Client: The target is the KH type-2 domain of GTPase Era from Leifsonia xyli subsp. xyli.

Target sequence: VEDELPHSLAVTIDDLVERDDKDLLEIYANLFVERDSQKAIVIGKGGSRIREVGATAREPIEALLGRHVFLSIRVKVAK

Starting binder: NKEKEIEIEFLLIKIAKAIAFEVFIKTGNPDAALKIVQMFINKVKSKGMDKNKKVKKALDELEELEEEVKEAIAQ

Backbone model:
């Protein structure tokens, strides 16, 4: 069976930091998959999928909150 | 290509849920958390992606968070 992203895929936020002096919200997220093959799916060829996902998530949150957002997503394989 | 869009929407829902929850917990601003949740719910539904079973299940989880935030606001 080709690896698909599991329904139980988990995202956690390590830090959410408000940089009021810079009008910036920093968000540090981890995305956990079960296997290396799933990690490759999330990242995509040349990082294209994770880059697209990051931009697509960040832009509307910036608009909604009216401040700059830095969104870091690290993809990890959970034991 | 449609499969890629489904996987992207699934990832977006999971990310949105985590961010909204963290905003709710860390900032004590349930209104901001609610707006984030509702924006992503509407975004997924406007694309018709809620027909996919994996996306729908993730969306149900996001809607559960929406209800929890609404209950917090109502108190």
């Amino acid at each position: 069976v080709e690896d698909e992203l599991p329904h139980s895929l988990a995202v956690t936020i390590d830090d959410l930091v408000e940089r009021d002096d810079k009008d910036l919200l920093e968000i540090y997220a981890n995305l956990f998959v079960e296997r290396d093959s799933q990690k490759a799916i999330v990242i995509g060829k040349g990082g294209s999928r994770i880059r697209e996902v990051g931009a697509t998530a960040r832009e509307p949150i910036e608009a909604l909150l009216g401040r700059h957002v830095f969104l870091s997503i690290r993809v990890k394989v959970a034991k | 290509n449609k499969e890629k869009e489904i996987e992207i929407e699934f990832l977006l829902i999971k990310i949105a849920k985590a961010i909204a929850f963290e905003v709710f917990i860390k900032t004590g601003n349930p209104d901001a958390a609610l707006k984030i949740v509702q924006m992503f719910i509407n975004k997924v539904k406007s694309k018709g992606m809620d027909k996919n079973k994996k996306v729908k299940k993730a969306l149900d989880e996001l809607e559960e968070l929406e209800e929890e935030v609404k209950e917090a606001i109502a108190q």

Consultant: Every structure and outcome here is predicted by a model, and none is measured.

Client: The first trial mutates the binder with I15V, N29K, K35A and K43I. What happens?

Consultant: Predicted affinity rises, and this becomes the running best. Binder V15 settles against target V11 and I73, which the larger isoleucine only grazes. In the binder's loop, K29 gains a salt bridge to target E18. On helix 2, I43 gains a nonpolar contact with target P60, while A35 still meets target L64. Any of these may help, but none is isolated.

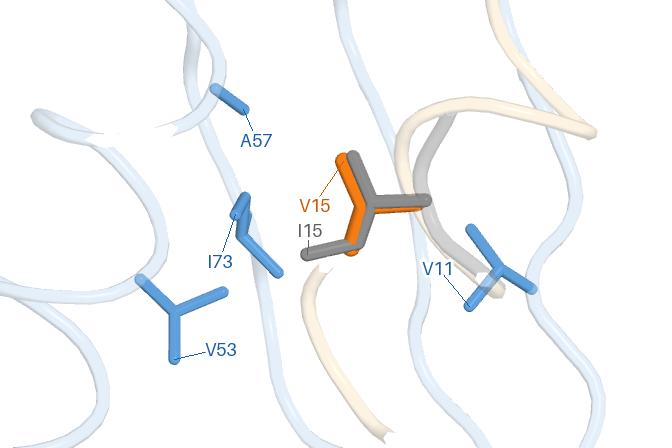
Binder I15V, with the old side chain gray, the new one orange, and target V11, V53, A57 and I73 blue. Dashes in these pictures mark polar contacts in a single prediction; the text counts only contacts that most of the models share.

Client: What about adding K4E, F10H, K14V and I36F?

Consultant: Predicted affinity falls, so they are dropped. Valine's side chain cannot replace the hydrogen bonds from binder K14 to the backbone of target H7 and L9, and H10 loses target L5 and H7. The pose shifts. A new salt bridge from E4 to target R35 and broader packing by binder F36 apparently fail to compensate.

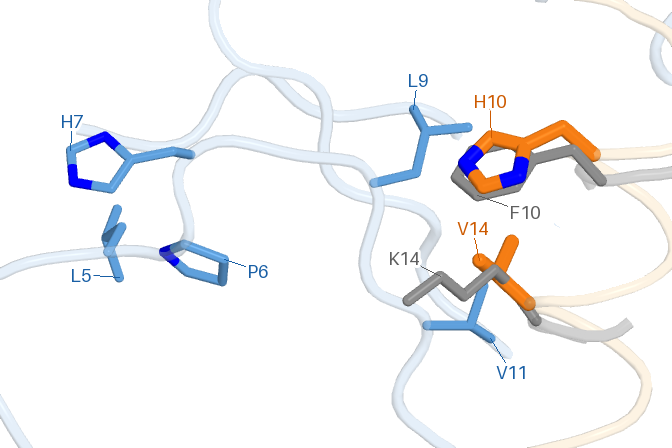
Binder K14V and F10H beside target L5, H7, L9 and V11.

Client: And K26I with A35E?

Consultant: Predicted affinity falls sharply. Binder K26 forms a salt bridge with target D15 and a hydrogen bond to the backbone of target L16, whereas isoleucine finds no lasting partner. E35 also sets a charge against the target's hydrophobic L64. Either mutation could be costly.

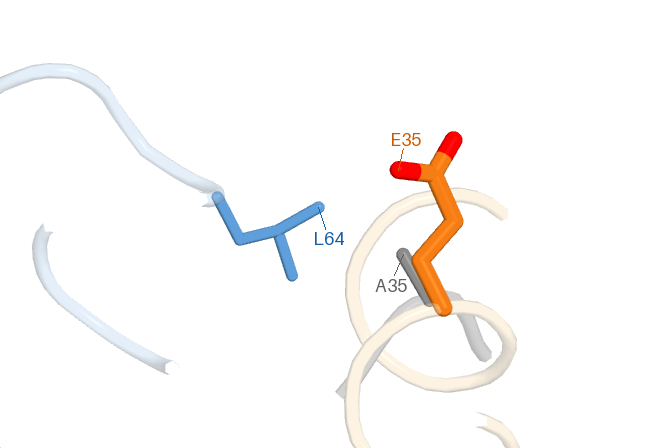
Binder A35E beside target L64.

Client: How do F10I, E22M, K26Y and A35Y fare?

Consultant: They bring a large fall in predicted affinity. The replaced residues span the interface, from binder F10 on the target loop around L5 to binder A35 on target L64. The variant cannot be placed reliably, so there are no new contacts to explain the loss.

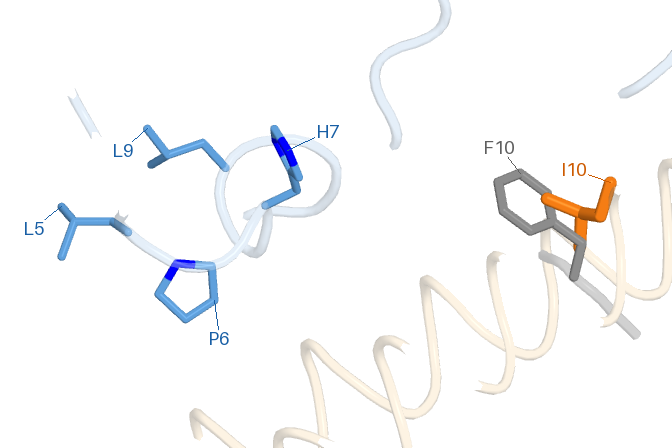
Binder F10I near target L5, P6, H7 and L9.

Client: What do E22G and A32M do?

Consultant: Predicted affinity rises, and both are carried into the new running best. Binder M32, on helix 2, rests against target L65, which alanine hardly reaches. G22 gives up most of glutamate's contact with target I13 and L16, but binder K26 and T27 now reach target I13 and E18, respectively. The gain may come from added hydrophobic packing, from removing an acid beside nonpolar residues, or both.

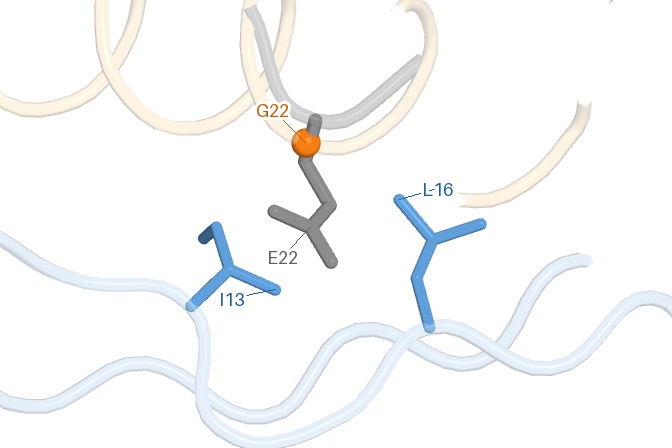
Binder E22G beside target I13 and L16.

Client: Does the trial with V15L and K54R change things?

Consultant: Predicted affinity holds about level, so the running best stays. Binder L15 keeps target I73 and trades target V11 for A57. On helix 3, R54 preserves lysine's hydrogen bond to the backbone of target L5, though it leaves target H7. These conservative swaps seem tolerated together.

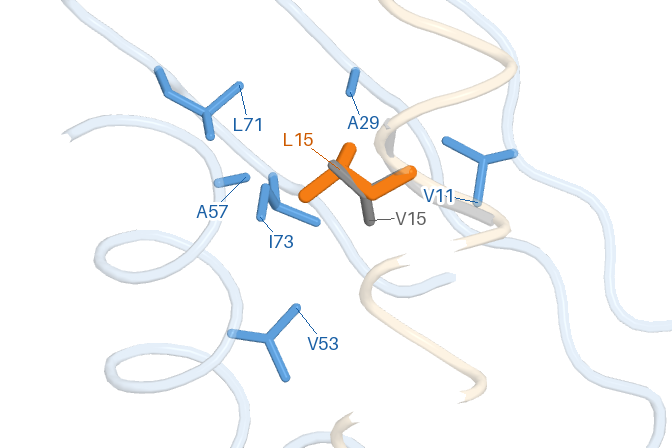
Binder V15L among target V11, V53, A57 and I73.

Client: What comes of I36L and K54T?

Consultant: A fall in predicted affinity. Binder L36 gains packing against target I61 and L64, but T54 loses lysine's contacts with target L5 and H7, and binder K14 loses its hydrogen bond to target L9. Threonine is probably too short to reach that target loop.

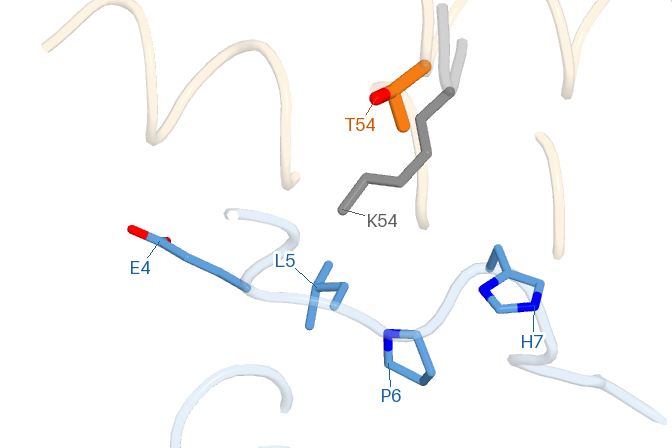
Binder K54T near target E4, L5, P6 and H7.

Client: How about K4D and K56G?

Consultant: Predicted affinity is essentially unchanged, and neither is kept. Binder K4 sits near the like charge of target R49, and aspartate turns that into a salt bridge. The attractive chemistry yields no net benefit here, for reasons the contacts leave open. Binder position 56 has no stable target contact either way.

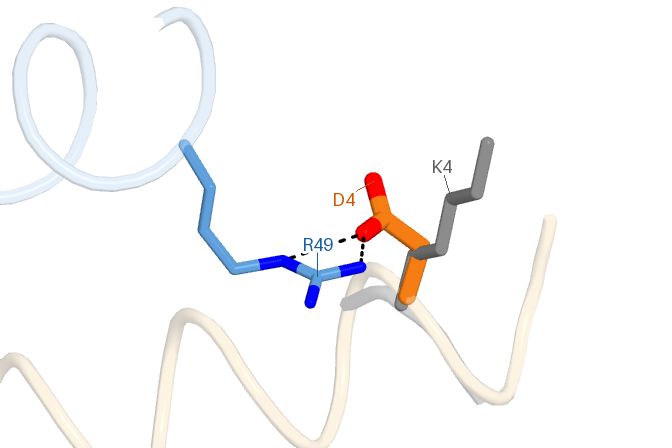
Binder K4D beside target R49.

Client: Take E7Y, I8E, V15I and F40L. What follows?

Consultant: Predicted affinity falls steeply. Binder Y7 gains packing but forfeits the salt bridge to target R49, and E8 brings an acid close to target E52. I15 exchanges target V11 for L31, while L40 keeps target P60 but loses A57 and I61. Binder K14's hydrogen bonds also disappear, so several losses may add up.

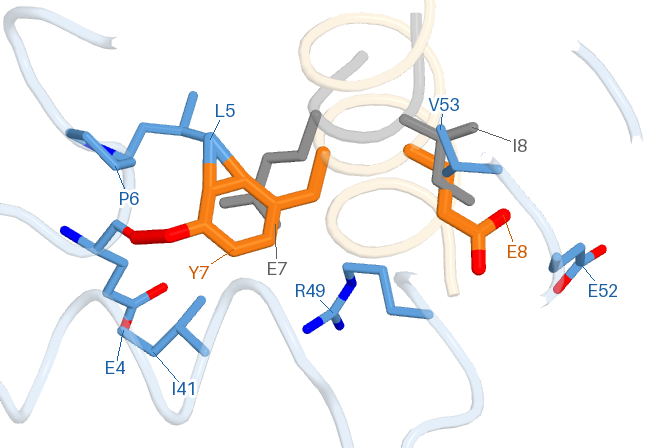
Binder E7Y and I8E near target L5, P6, I41, R49, E52 and V53.

Client: And I25T with V44I?

Consultant: Predicted affinity stays about the same, and the running best stands. Neither binder position steadily engages the target before or after, which probably explains the tolerance.

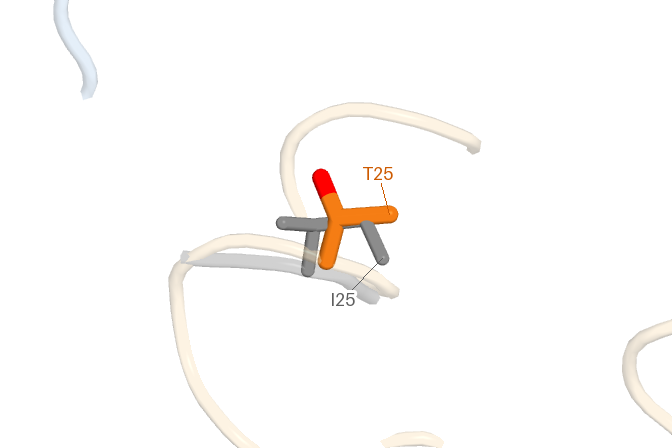
Binder I25T, with no target residue near enough to draw.

Client: What is the outcome for F40G and I43Q?

Consultant: Predicted affinity falls a long way. In the running best, binder F40 covers target A57, P60 and I61, with I43 also against target P60. The variant has no dependable pose. Removing the ring and making its neighbor polar plausibly strips the hydrophobic cover from this target helix.

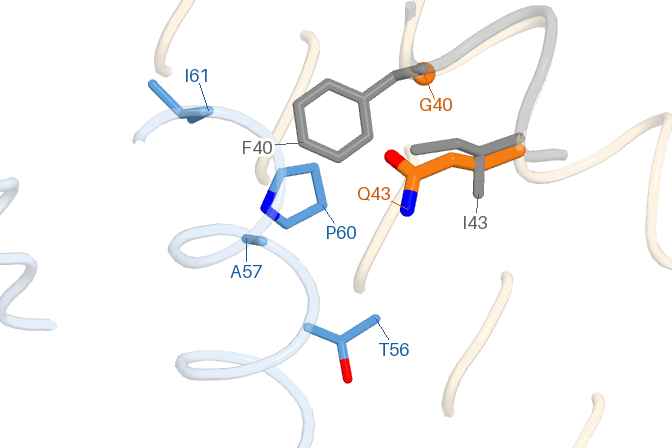
Binder F40G and I43Q, overlaid on the earlier pose, near target T56, A57, P60 and I61.

Client: What about E7D, V15T, K29E and F40W?

Consultant: The fall in predicted affinity is large. With no trustworthy pose, only the old contacts offer clues. E7D shortens the acid paired with target R49, V15T adds a hydroxyl near target V11 and I73, and K29E reverses the charge facing target E18. Tryptophan may also fit poorly around target P60.

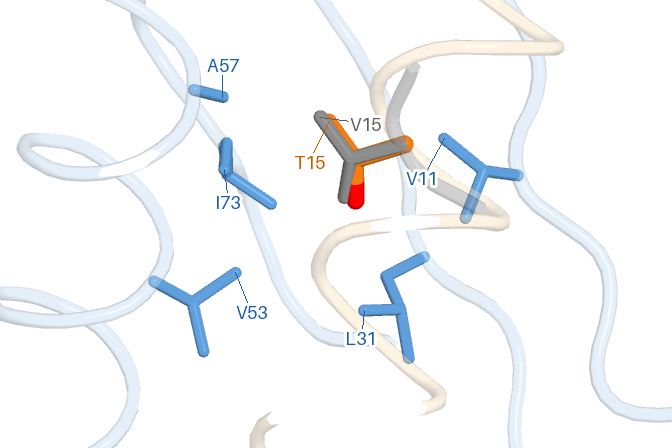
Binder V15T, overlaid on the earlier pose, among target V11, L31, V53, A57 and I73.

Client: How does the trial of L11M, K14L, V15Y and F40L turn out?

Consultant: Predicted affinity falls heavily, and the binder adopts a different pose. Binder L11 nestles among target L5, L9, V42, R49 and V53, of which methionine retains only V42. L14 loses lysine's hydrogen bonds, and L40 has no steady hold on the target. Y15 meets target L31 and the backbone of F32 instead of V11 and I73, suggesting that tyrosine is too bulky for the original site.

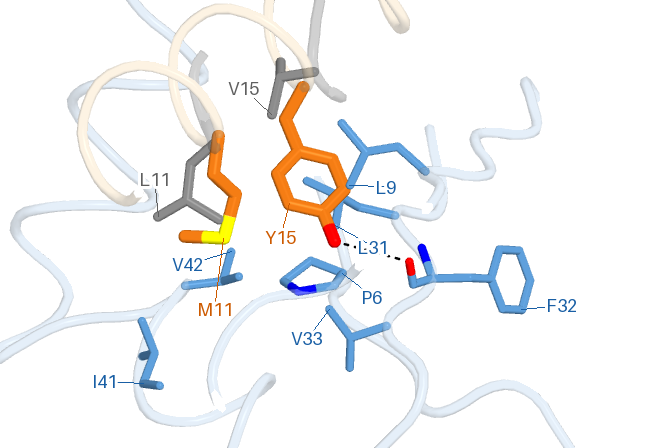
Binder V15Y and L11M, with the old binder overlaid on the new pose, near target L9, L31, F32 and V42.

Client: And V15I, G22E, A35K and I43K?

Consultant: Restoring these starting residues makes predicted affinity fall sharply. Binder I15 only skims target V11 and I73, and K43 loses target P60. E22 and K35 put charged side chains back against target I13, L16 and L64. Binder K29 and M32 remain, so they do not sustain the earlier gains by themselves.

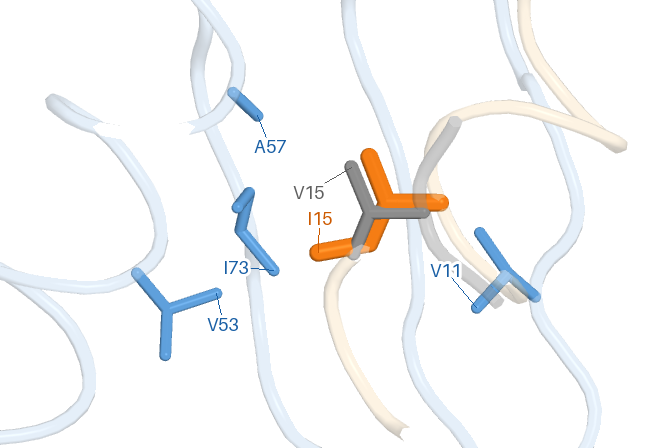
Binder V15I among target V11, V53, A57 and I73.

Client: What happens with F10M and A35Y?

Consultant: Predicted affinity falls far below the running best. No reliable pose emerges. Methionine may not replace the ring of binder F10 against target L5, H7 and L9, or tyrosine may crowd target L64 where alanine fits. A35Y also appears in an earlier large fall, but again alongside a mutation of binder F10.

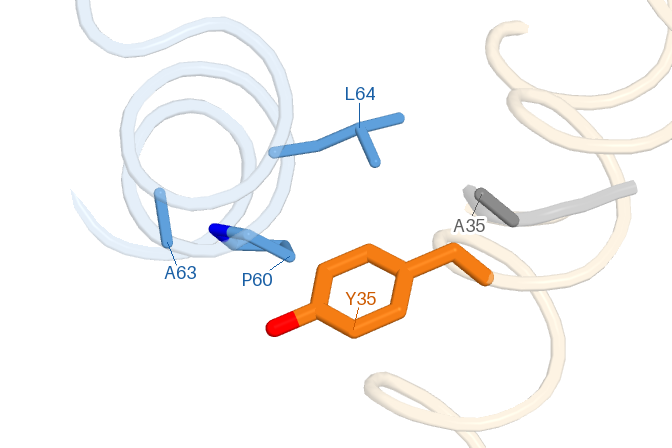
Binder A35Y near target P60, A63 and L64.

Client: How about E3D, E7D, I8T and K29G?

Consultant: Predicted affinity takes a steep fall. The shorter D7 loses the salt bridge to target R49, G29 loses the one to target E18, and T8 keeps target E52 but leaves R49. Binder F10 and L11 also slip off target L5. A new salt bridge from D3 to target R35 seems unable to offset this.

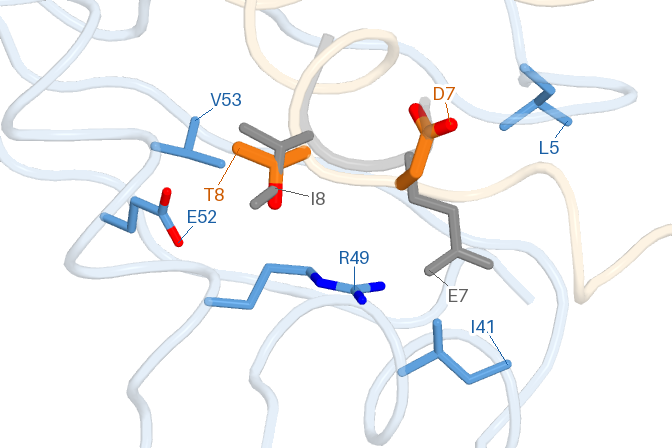
Binder I8T and E7D near target L5, R49, E52 and V53.

Client: What do K4E, F10V, L12F and K26Y give?

Consultant: About the same predicted affinity, so they are not carried forward. Binder V10 loses the ring's contacts with the target loop, while F12 meets target T56 and A57 as leucine does. E4 pairs with target R49, and Y26 keeps lysine's packing while adding hydrogen bonds to the backbone of target I13 and D14. Gains and losses may cancel; in this combination, neither binder F10 nor K26 is indispensable.

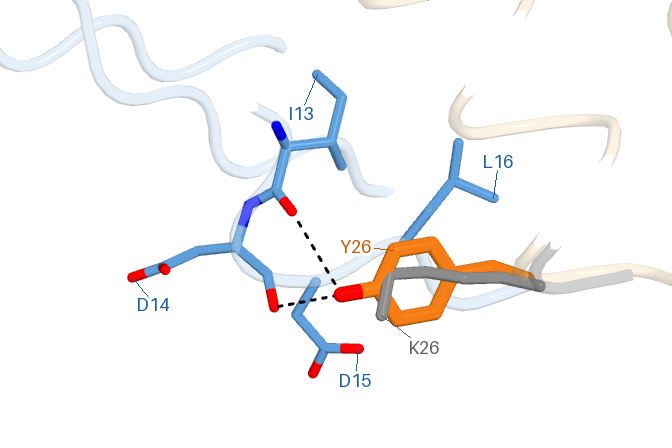
Binder K26Y beside target I13, D14, D15 and L16.

Client: And the trial with I19L, V23R, I43V and K53R?

Consultant: Predicted affinity falls greatly. The variant's placement is uncertain, but in the running best binder I19 fits among target I27, I61 and L71, V23 touches target L16, and I43 touches target P60. Reshaping these hydrophobic contacts or adding arginine's charge could disrupt them. Binder K53 has no stable contact to lose.

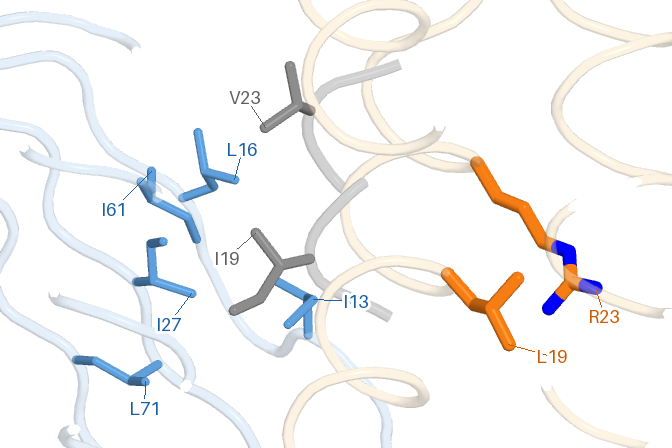
Binder I19L and V23R, overlaid on the earlier pose, near target L16, I27, I61 and L71.

Client: What about I19Y with A35L?

Consultant: There is a large fall in predicted affinity, and no credible pose. Tyrosine may overfill the nonpolar site formed by target I27, I61 and L71, while leucine adds bulk beside target L64. The two effects cannot be separated.

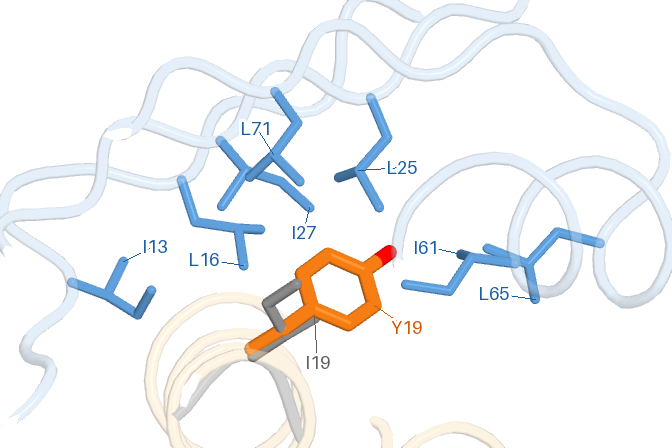
Binder I19Y, overlaid on the earlier pose, among target I27, I61, L65 and L71.

Client: Which design is best overall?

Consultant: The one from the fifth trial, carrying I15V, E22G, N29K, A32M, K35A and K43I. Its predicted affinity is far above that of the start, and its interface is modelled with confidence.

Final binder: NKEKEIEIEFLLIKVAKAIAFGVFIKTGKPDMALAIVQMFINIVKSKGMDKNKKVKKALDELEELEEEVKEAIAQ

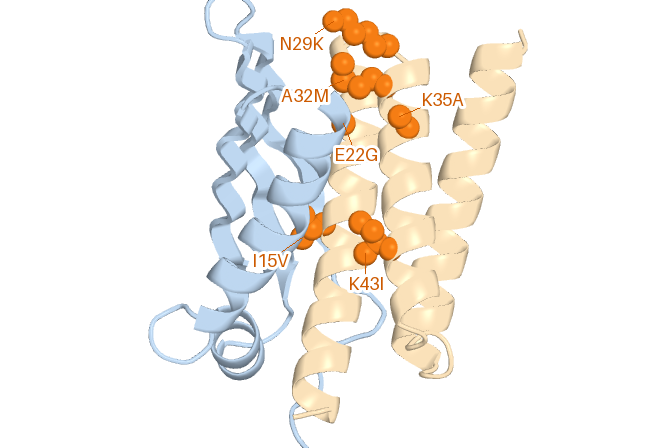
The whole final complex, with the target pale blue, the binder pale orange and side chains that differ from the start as orange spheres.

Client: So what does this target want from a binder?

Consultant: The predictions favor a closely fitted hydrophobic core, though mutations come in groups, so each position's preference is an inference. On binder helix 1, L11 lies between the target's L5 to L9 loop and its helices, V15 meets target V11 and I73, and I19 fits among target I27, I61 and L71. Leucine also seems acceptable at binder position 15. On helix 2, M32, M39, F40 and I43 cover the target helix from A57 to L65. Small residues are favored at binder positions 22 and 35.

Around that core, the predictions favor polar side chains with enough reach: binder E7 for target R49, K29 for target E18, and K14 plus lysine or arginine at 54 for the target's loop backbone. Binder position 26 appears to accept lysine or tyrosine against the target strand from I13 to L16.

They disfavor designs that put tyrosine at binder positions 15 or 19, enlarge A35, replace F40, make I43 polar, or shorten those polar side chains. An extra salt bridge from binder position 3 or 4 brings no predicted gain in the combinations tried, so preserving the core and its existing polar contacts looks like the higher priority.